Interviewer: The target is an F5/8 type C domain-containing protein from Actinomycetes.

Its sequence is: MAGGTLPNQATLSNAQTGNGVSTNVADRGGVTERPALLKITTTVGATPTCTYAIEGSADGTSWFPVAYADSATPETVSVATFQLTTATTTYKILRPDQPWRFVRLAYSANTNVTNSADVTIF

The starting minibinder is: MSKKERKKFIKSSKEFREIYEWGHKEEGDFVEKEADNMMMTILEIADDDPKEALKLLKILVKLKREARKKRKALENQ

The two are predicted to dock like this:
Amino acid sequence: MAGGTLPNQATLSNAQTGNGVSTNVADRGGVTERPALLKITTTVGATPTCTYAIEGSADGTSWFPVAYADSATPETVSVATFQLTTATTTYKILRPDQPWRFVRLAYSANTNVTNSADVTIF
Amino acid sequence: MSKKERKKFIKSSKEFREIYEWGHKEEGDFVEKEADNMMMTILEIADDDPKEALKLLKILVKLKREARKKRKALENQ
Repeated sequence: MAGGTLPNQATLSNAQTGNGVSTNVADRGGVTERPALLKITTTVGATPTCTYAIEGSADGTSWFPVAYADSATPETVSVATFQLTTATTTYKILRPDQPWRFVRLAYSANTNVTNSADVTIF
Repeated sequence: MSKKERKKFIKSSKEFREIYEWGHKEEGDFVEKEADNMMMTILEIADDDPKEALKLLKILVKLKREARKKRKALENQ
């Protein structure tokens, strides 16, 4: 408990397998002007693929797509799902001015991908 | 990381920290440890992928500057 809890960083998944939502959710607080960085680290077995949705909620019950961008095209904002098929580390930039207090990942069509993920609020 | 890339990274890191400190000190909620954690996150990314770290850092600086401009505009109403 030393130094207290630092809410600017949250683990979503620690070596999570299969389909479903991330074992933890990130709490971004109320209204925020802060961008966030989602980090996904994958390890893989044979013929890997997994589909990801970044989801946000105001109340922890109803979940909606979160607007994100890739670093290569930071002005291209998407709410679409995406796929990862390799053992790698992937970053998504979560845009500010989204009122979703809670953020999670949803994994679907997961074949042989193990996911670790976290969010850092800047 | 090339010498040129390292120099750009250091410059962008200083800009990010200055903008963060400005915004939170003005609001009275600056926490040195949170600023340190953010910089450690950026450094961890740089250990793994220095080109990506520099790219992300520049984007984060731009987004924080936009927030600063928006806040200043509201203050002048």

Designer: All structures and binding effects discussed here are predicted, not measured.

Interviewer: What happens with G28P in the binder?

Designer: It is predicted to impair binding severely. Binder G28 sits in a loop with no lasting target contact, yet with proline there the binder cannot be placed reliably on the target. Proline restricts the backbone, so the loop may need a shape that glycine allows. The starting design remains the parent, the best design so far, on which the next variant is built.

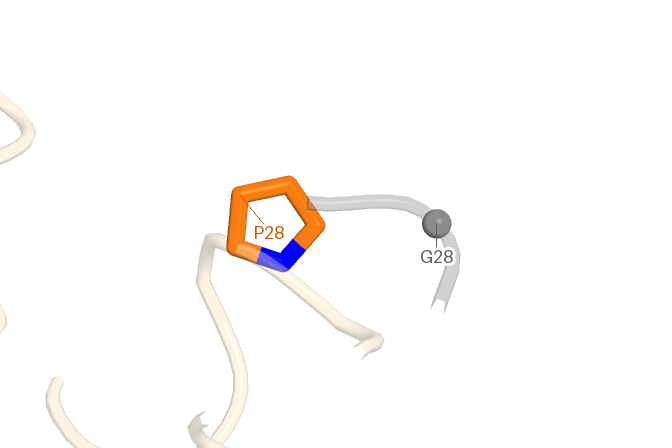
G28P is overlaid on the parent's pose, with the old residue gray and the new one orange; target residues, blue in close-ups, are too distant to appear. Only one of the repeated predictions is pictured each time, with dashes for its possible hydrogen bonds; a bond that most other predictions lack is treated as absent in the text.

Interviewer: What about D36K, in helix 3?

Designer: This variant outperforms the parent in silico and replaces it. Neither aspartate nor lysine holds a target contact here. Elsewhere, binder T41 now meets target F122, while binder D29 settles against target R34, close to the similarly charged target E33. Any benefit from reversing the charge seems indirect.

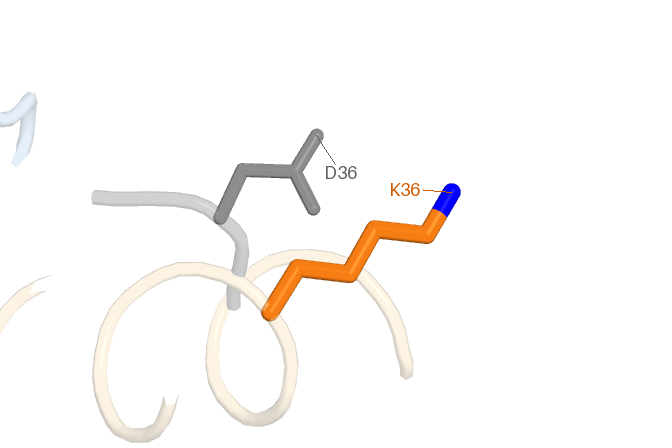
D36K is shown, with no target residue near enough to draw.

Interviewer: And G28P on this new parent?

Designer: Predicted affinity is lower, so glycine stays. Binder G28 grazes target E33, whereas proline has no stable contact. Binder D29 also leaves target E33 and R34, and binder R71 stops packing against target E33. Both proline variants suggest that this loop resists stiffening.

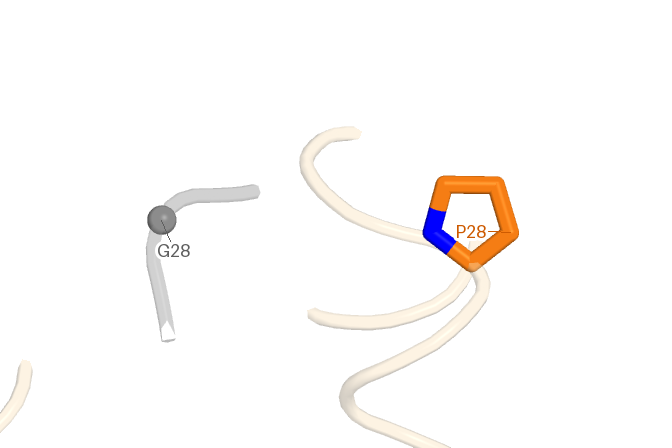
G28P is shown with the parent overlaid on the new pose and no target residue within range.

Interviewer: How do E27D and L60I fare together?

Designer: The pair is expected to hurt and is dropped. Binder loop position 27 makes no regular target contact with either acid. In helix 4, binder L60 rests against target P35 and F122, but isoleucine keeps only F122. Binder R71 also loses its packing with target E33. The missing P35 contact is a plausible cause, though this variant cannot separate the substitutions.

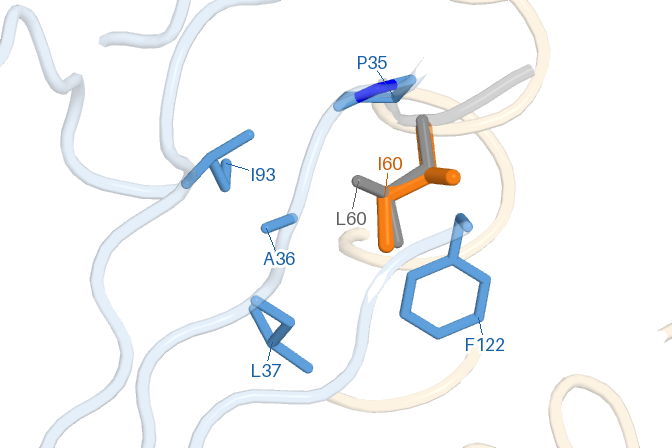
L60I is shown with target P35, A36, L37, I93 and F122.

Interviewer: What does K64N do, further along helix 4?

Designer: Predicted binding is essentially unchanged, so the parent stands. Binder K64 lies against target P35 and hydrogen-bonds to the backbone of target F122, but sits near the positive target R34. Asparagine removes that charge pairing, keeps the hydrogen bond and packs against F122 instead. The binder also gains contacts with target N8 and loses one with P7, so the changes may cancel.

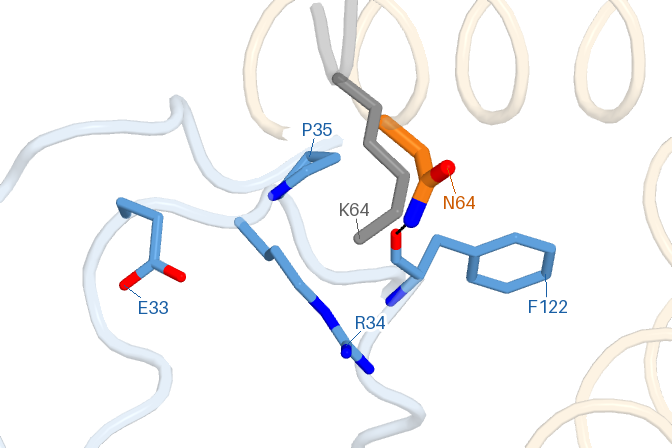
K64N appears beside target E33, R34, P35 and F122.

Interviewer: Suppose L56K is combined with K64H?

Designer: That variant underperforms badly in silico and is discarded. In the parent's helix 4, L56 nestles against target L37, Y91 and I93, while K64 meets target P35 and F122. The variant has no reliable bound arrangement, so its contacts are unknown. Burying lysine's charge in a hydrophobic patch is probably costly, but the histidine may contribute too.

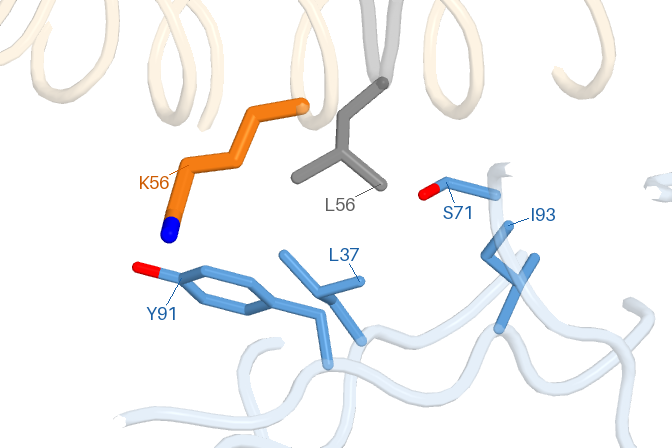
L56K is overlaid on the parent's pose, with target L37, S71, Y91 and I93.

Interviewer: How about F30I, in the loop before helix 3?

Designer: It is predicted to be about neutral and is not kept. Binder F30 only brushes target F122, and isoleucine only brushes target R34. Binder L60 gains contact with target L37, while binder D29 loses its packing against R34. The aromatic ring appears to contribute little from this peripheral position.

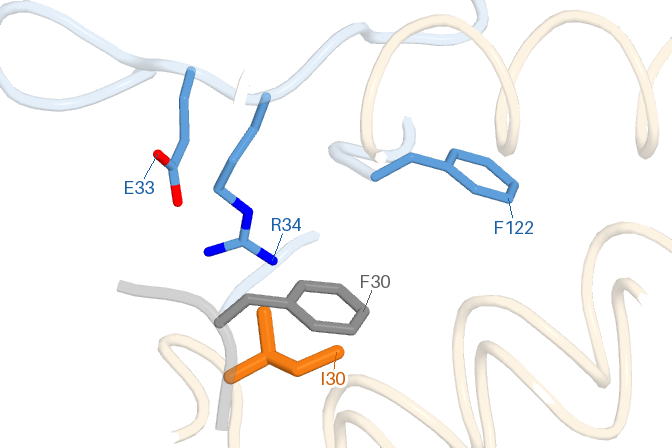
F30I is shown near target E33, R34 and F122.

Interviewer: What does L60I do by itself?

Designer: It lowers predicted affinity, so leucine stays. Once again, binder position 60 keeps target F122 and loses target P35. Contacts from binder D29 and A67 to the target's E33 and R34 stretch also disappear. Isoleucine is as large as leucine but branches closer to the backbone, which suggests that shape matters here as well as hydrophobicity.

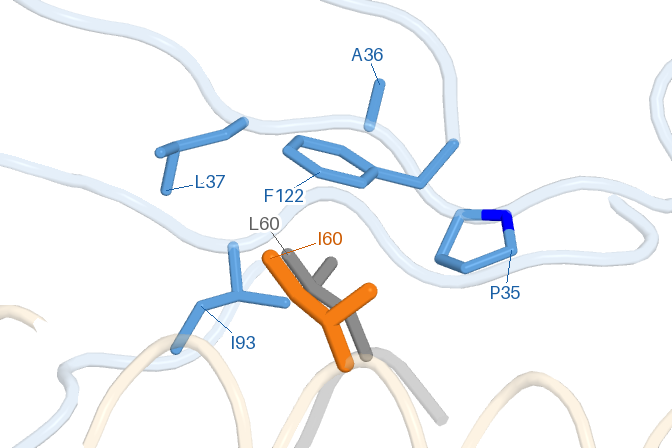
L60I is drawn among target P35, A36, L37, I93 and F122.

Interviewer: And P50K, near the start of helix 4?

Designer: It is predicted to improve binding and joins D36K in the parent. Neither residue at binder position 50 steadily touches the target. However, binder I45 gains packing against target L37 and T120, plus a backbone hydrogen bond with target K39, while binder D29 and N37 give up contacts. Replacing proline may let the neighbouring end of helix 3 seat more snugly against the target's strands.

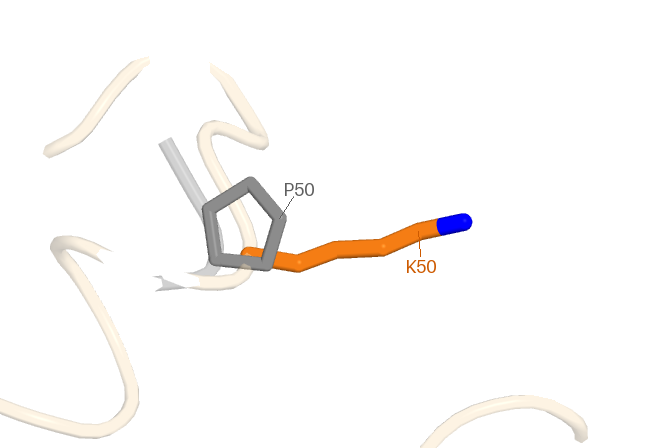
P50K is shown, with no target residue close enough to include.

Interviewer: What comes of K33L with L63F?

Designer: The variant roughly matches the parent in silico, and neither substitution is retained. Binder position 33, in helix 3, has no persistent target contact either way. Binder L63, in helix 4, touches target P35 and P96. Phenylalanine keeps both and also reaches target A69, I93, L94 and R95. A larger ring seems to fit, but broader contact brings no predicted gain in this pairing.

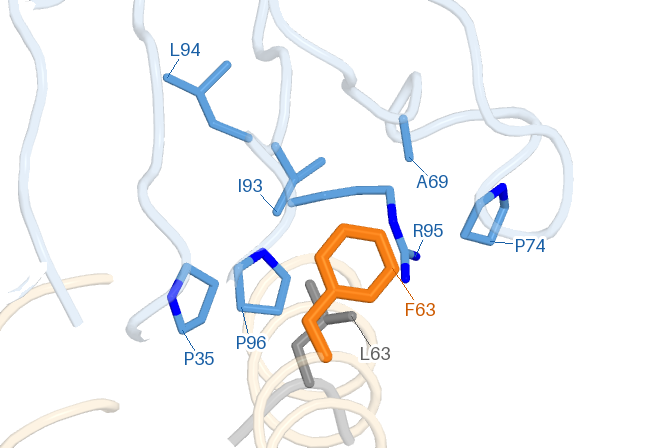
L63F is shown with target P35, A69, P74, I93, L94, R95 and P96.

Interviewer: How does L60Y compare with the parent?

Designer: Its predicted affinity is far lower, and it is rejected. Like leucine, tyrosine meets target P35 and F122, so those contacts do not explain the drop. Nearby, binder L63 trades target P35 for I93, binder I45 loses target F122, and binder K62 loses its salt bridge with target E75. The bulkier, more polar ring may shift its neighbours. Together with L60I, this points to a site suited to leucine's shape.

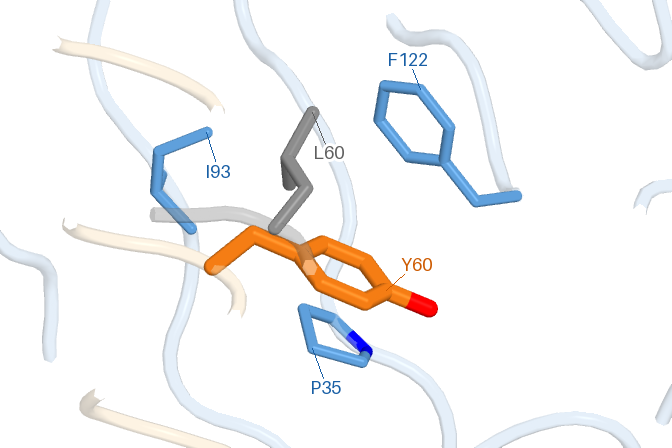
L60Y appears with target P35, I93 and F122.

Interviewer: What about K62R and E66F, both in helix 4?

Designer: Together they are expected to hurt greatly, so the parent is unchanged. Binder K62 and E66 form salt bridges with target E75 and R95, respectively, and both bridges vanish. Arginine instead hydrogen-bonds to the backbone of target A72 and leans on target P74, while phenylalanine merely skims target R95 and D97. Binder I45 also loses target L37 and K39, although binder E34 gains a salt bridge with target R34. Removing the acid opposite R95 could matter, but neither substitution is isolated.

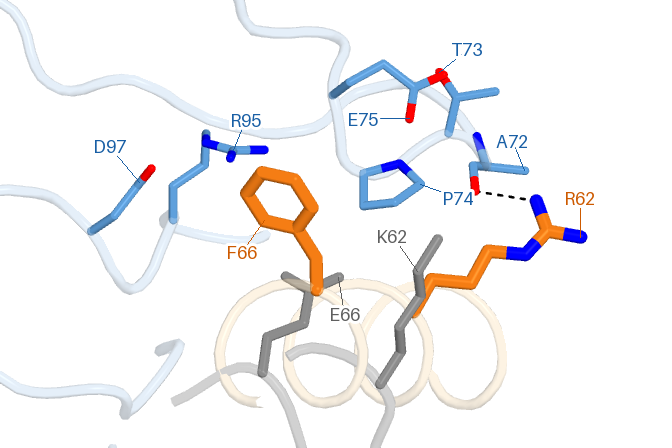
K62R and E66F are shown with target A72, T73, P74, E75, R95 and D97.

Interviewer: And K62G with R65V, in the same helix?

Designer: Predicted affinity is higher, and both substitutions enter the parent. Glycine gives up the salt bridge with target E75, so that bridge appears dispensable. Binder position 65 has no sustained target contact before or after. The contact gained is a backbone hydrogen bond between binder I45 and target Y91. A small adjustment in fit may be responsible, but the credit cannot go to either substitution alone.

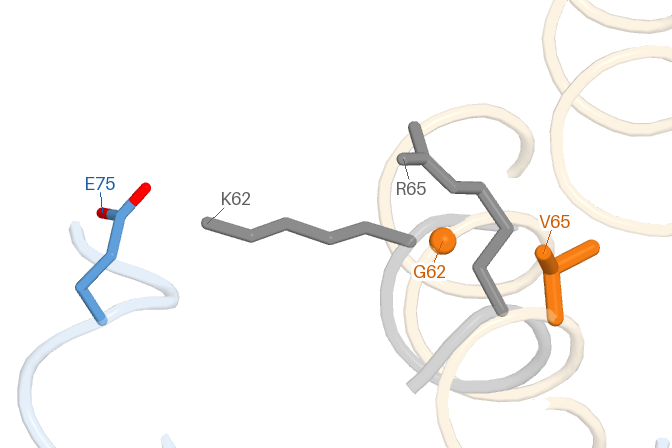
K62G and R65V are shown with target E75.

Interviewer: What is the effect of E34N, in helix 3?

Designer: It underperforms in silico, so glutamate remains. Binder E34 rests against target G3, whereas the shorter, neutral asparagine finds no steady partner. The backbone hydrogen bond between binder I45 and target Y91 goes too. Glutamate's reach or charge may help position this helix.

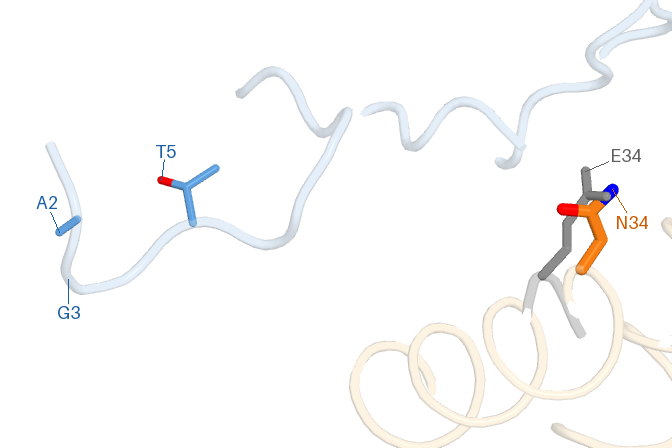
E34N is drawn beside target A2, G3 and T5.

Interviewer: How do I45R and D47A fare?

Designer: They are predicted to impair binding and are not carried forward. Binder I45 packs against target L37, T120 and F122, with backbone hydrogen bonds to target K39 and Y91. Arginine keeps only the K39 bond and lies against target Q9 instead. In the adjoining loop, binder D47 forms a salt bridge with K39, while alanine just grazes Y91. Binder A46 picks up a backbone bond to Y91, but binder E52 and L56 lose their packing there. The loss of hydrophobic contact, of the charge pair, or of both could be responsible.

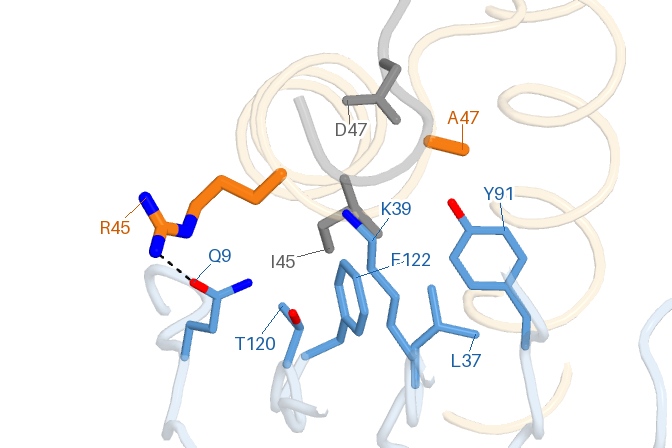
I45R and D47A are shown with target Q9, L37, K39, Y91, T120 and F122.

Interviewer: What about E34I?

Designer: It is expected to hurt, and the parent stands. As with asparagine, the contact with target G3 disappears, along with the backbone bond between binder I45 and target Y91. A polar and a hydrophobic replacement behave alike, which suggests that glutamate's length or negative charge is what counts.

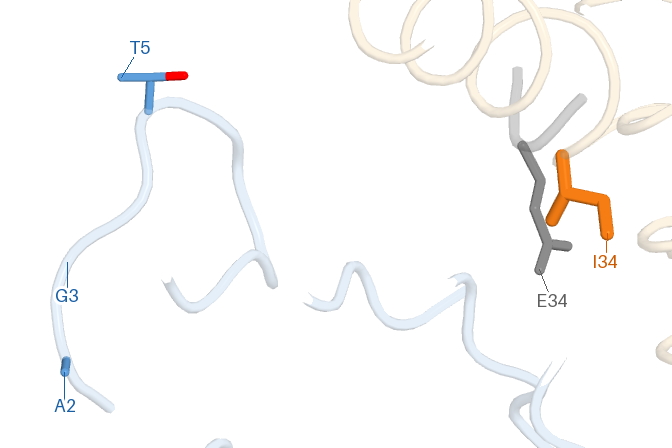
E34I is shown near target A2, G3 and T5.

Interviewer: And L63Q?

Designer: Predicted affinity is about the same, so leucine is kept. Glutamine preserves binder L63's contacts with target P35 and P96 and adds target R95, while the bond between binder I45 and target Y91 is lost. Position 63 seems tolerant, and losing that bond is probably not the whole explanation for the results at binder position 34.

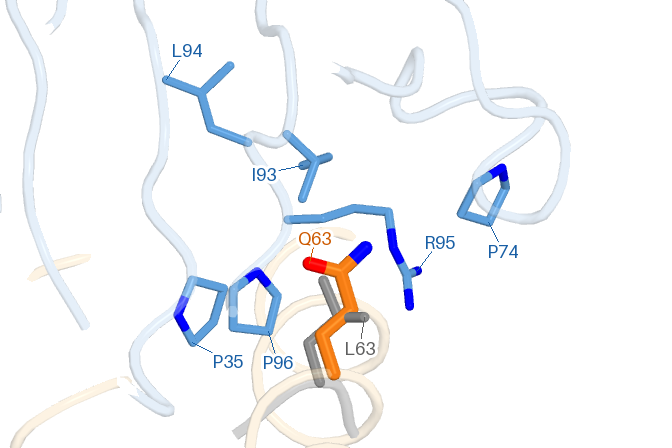
L63Q appears with target P35, P74, I93, L94, R95 and P96.

Interviewer: Which design is best overall?

Designer: The one carrying D36K, P50K, K62G and R65V, which far outperforms the starting design in silico and has a confidently predicted interface. None of its substituted residues steadily contacts the target, so their effects are probably indirect.

Its sequence is: MSKKERKKFIKSSKEFREIYEWGHKEEGDFVEKEAKNMMMTILEIADDDKKEALKLLKILVGLKVEARKKRKALENQ

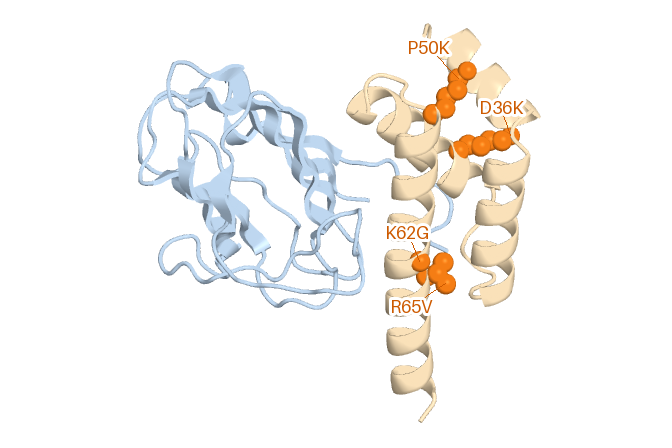
The whole final complex shows the target in pale blue and the binder in pale orange, with side chains that differ from the start as orange spheres.

Interviewer: What does this target want from a binder?

Designer: The predictions favor a hydrophobic face built from helices 3 and 4. Binder M38, T41, I42, I45 and L60 gather around target F122. Binder L56 covers target L37 and Y91, and binder I59 meets target S71, P74 and I93. Within that face, leucine is preferred at position 60 over isoleucine or tyrosine. Hydrophobic side chains also look best at 45 and 56, though that evidence comes from paired substitutions.

Around the edge, the predictions favor glutamate at binder position 34 and, less certainly, acids at 47 and 66 to face target K39 and R95. Binder position 63 accommodates glutamine and apparently phenylalanine, 64 accepts asparagine, and 62 need not form a salt bridge. Positions outside the interface, such as 36 and 50, are worth varying, since lysine at each is expected to help. The predictions argue against proline at binder position 28, shorter neutral residues at 34, a different shape at 60, and probably positive charge at 45 or 56.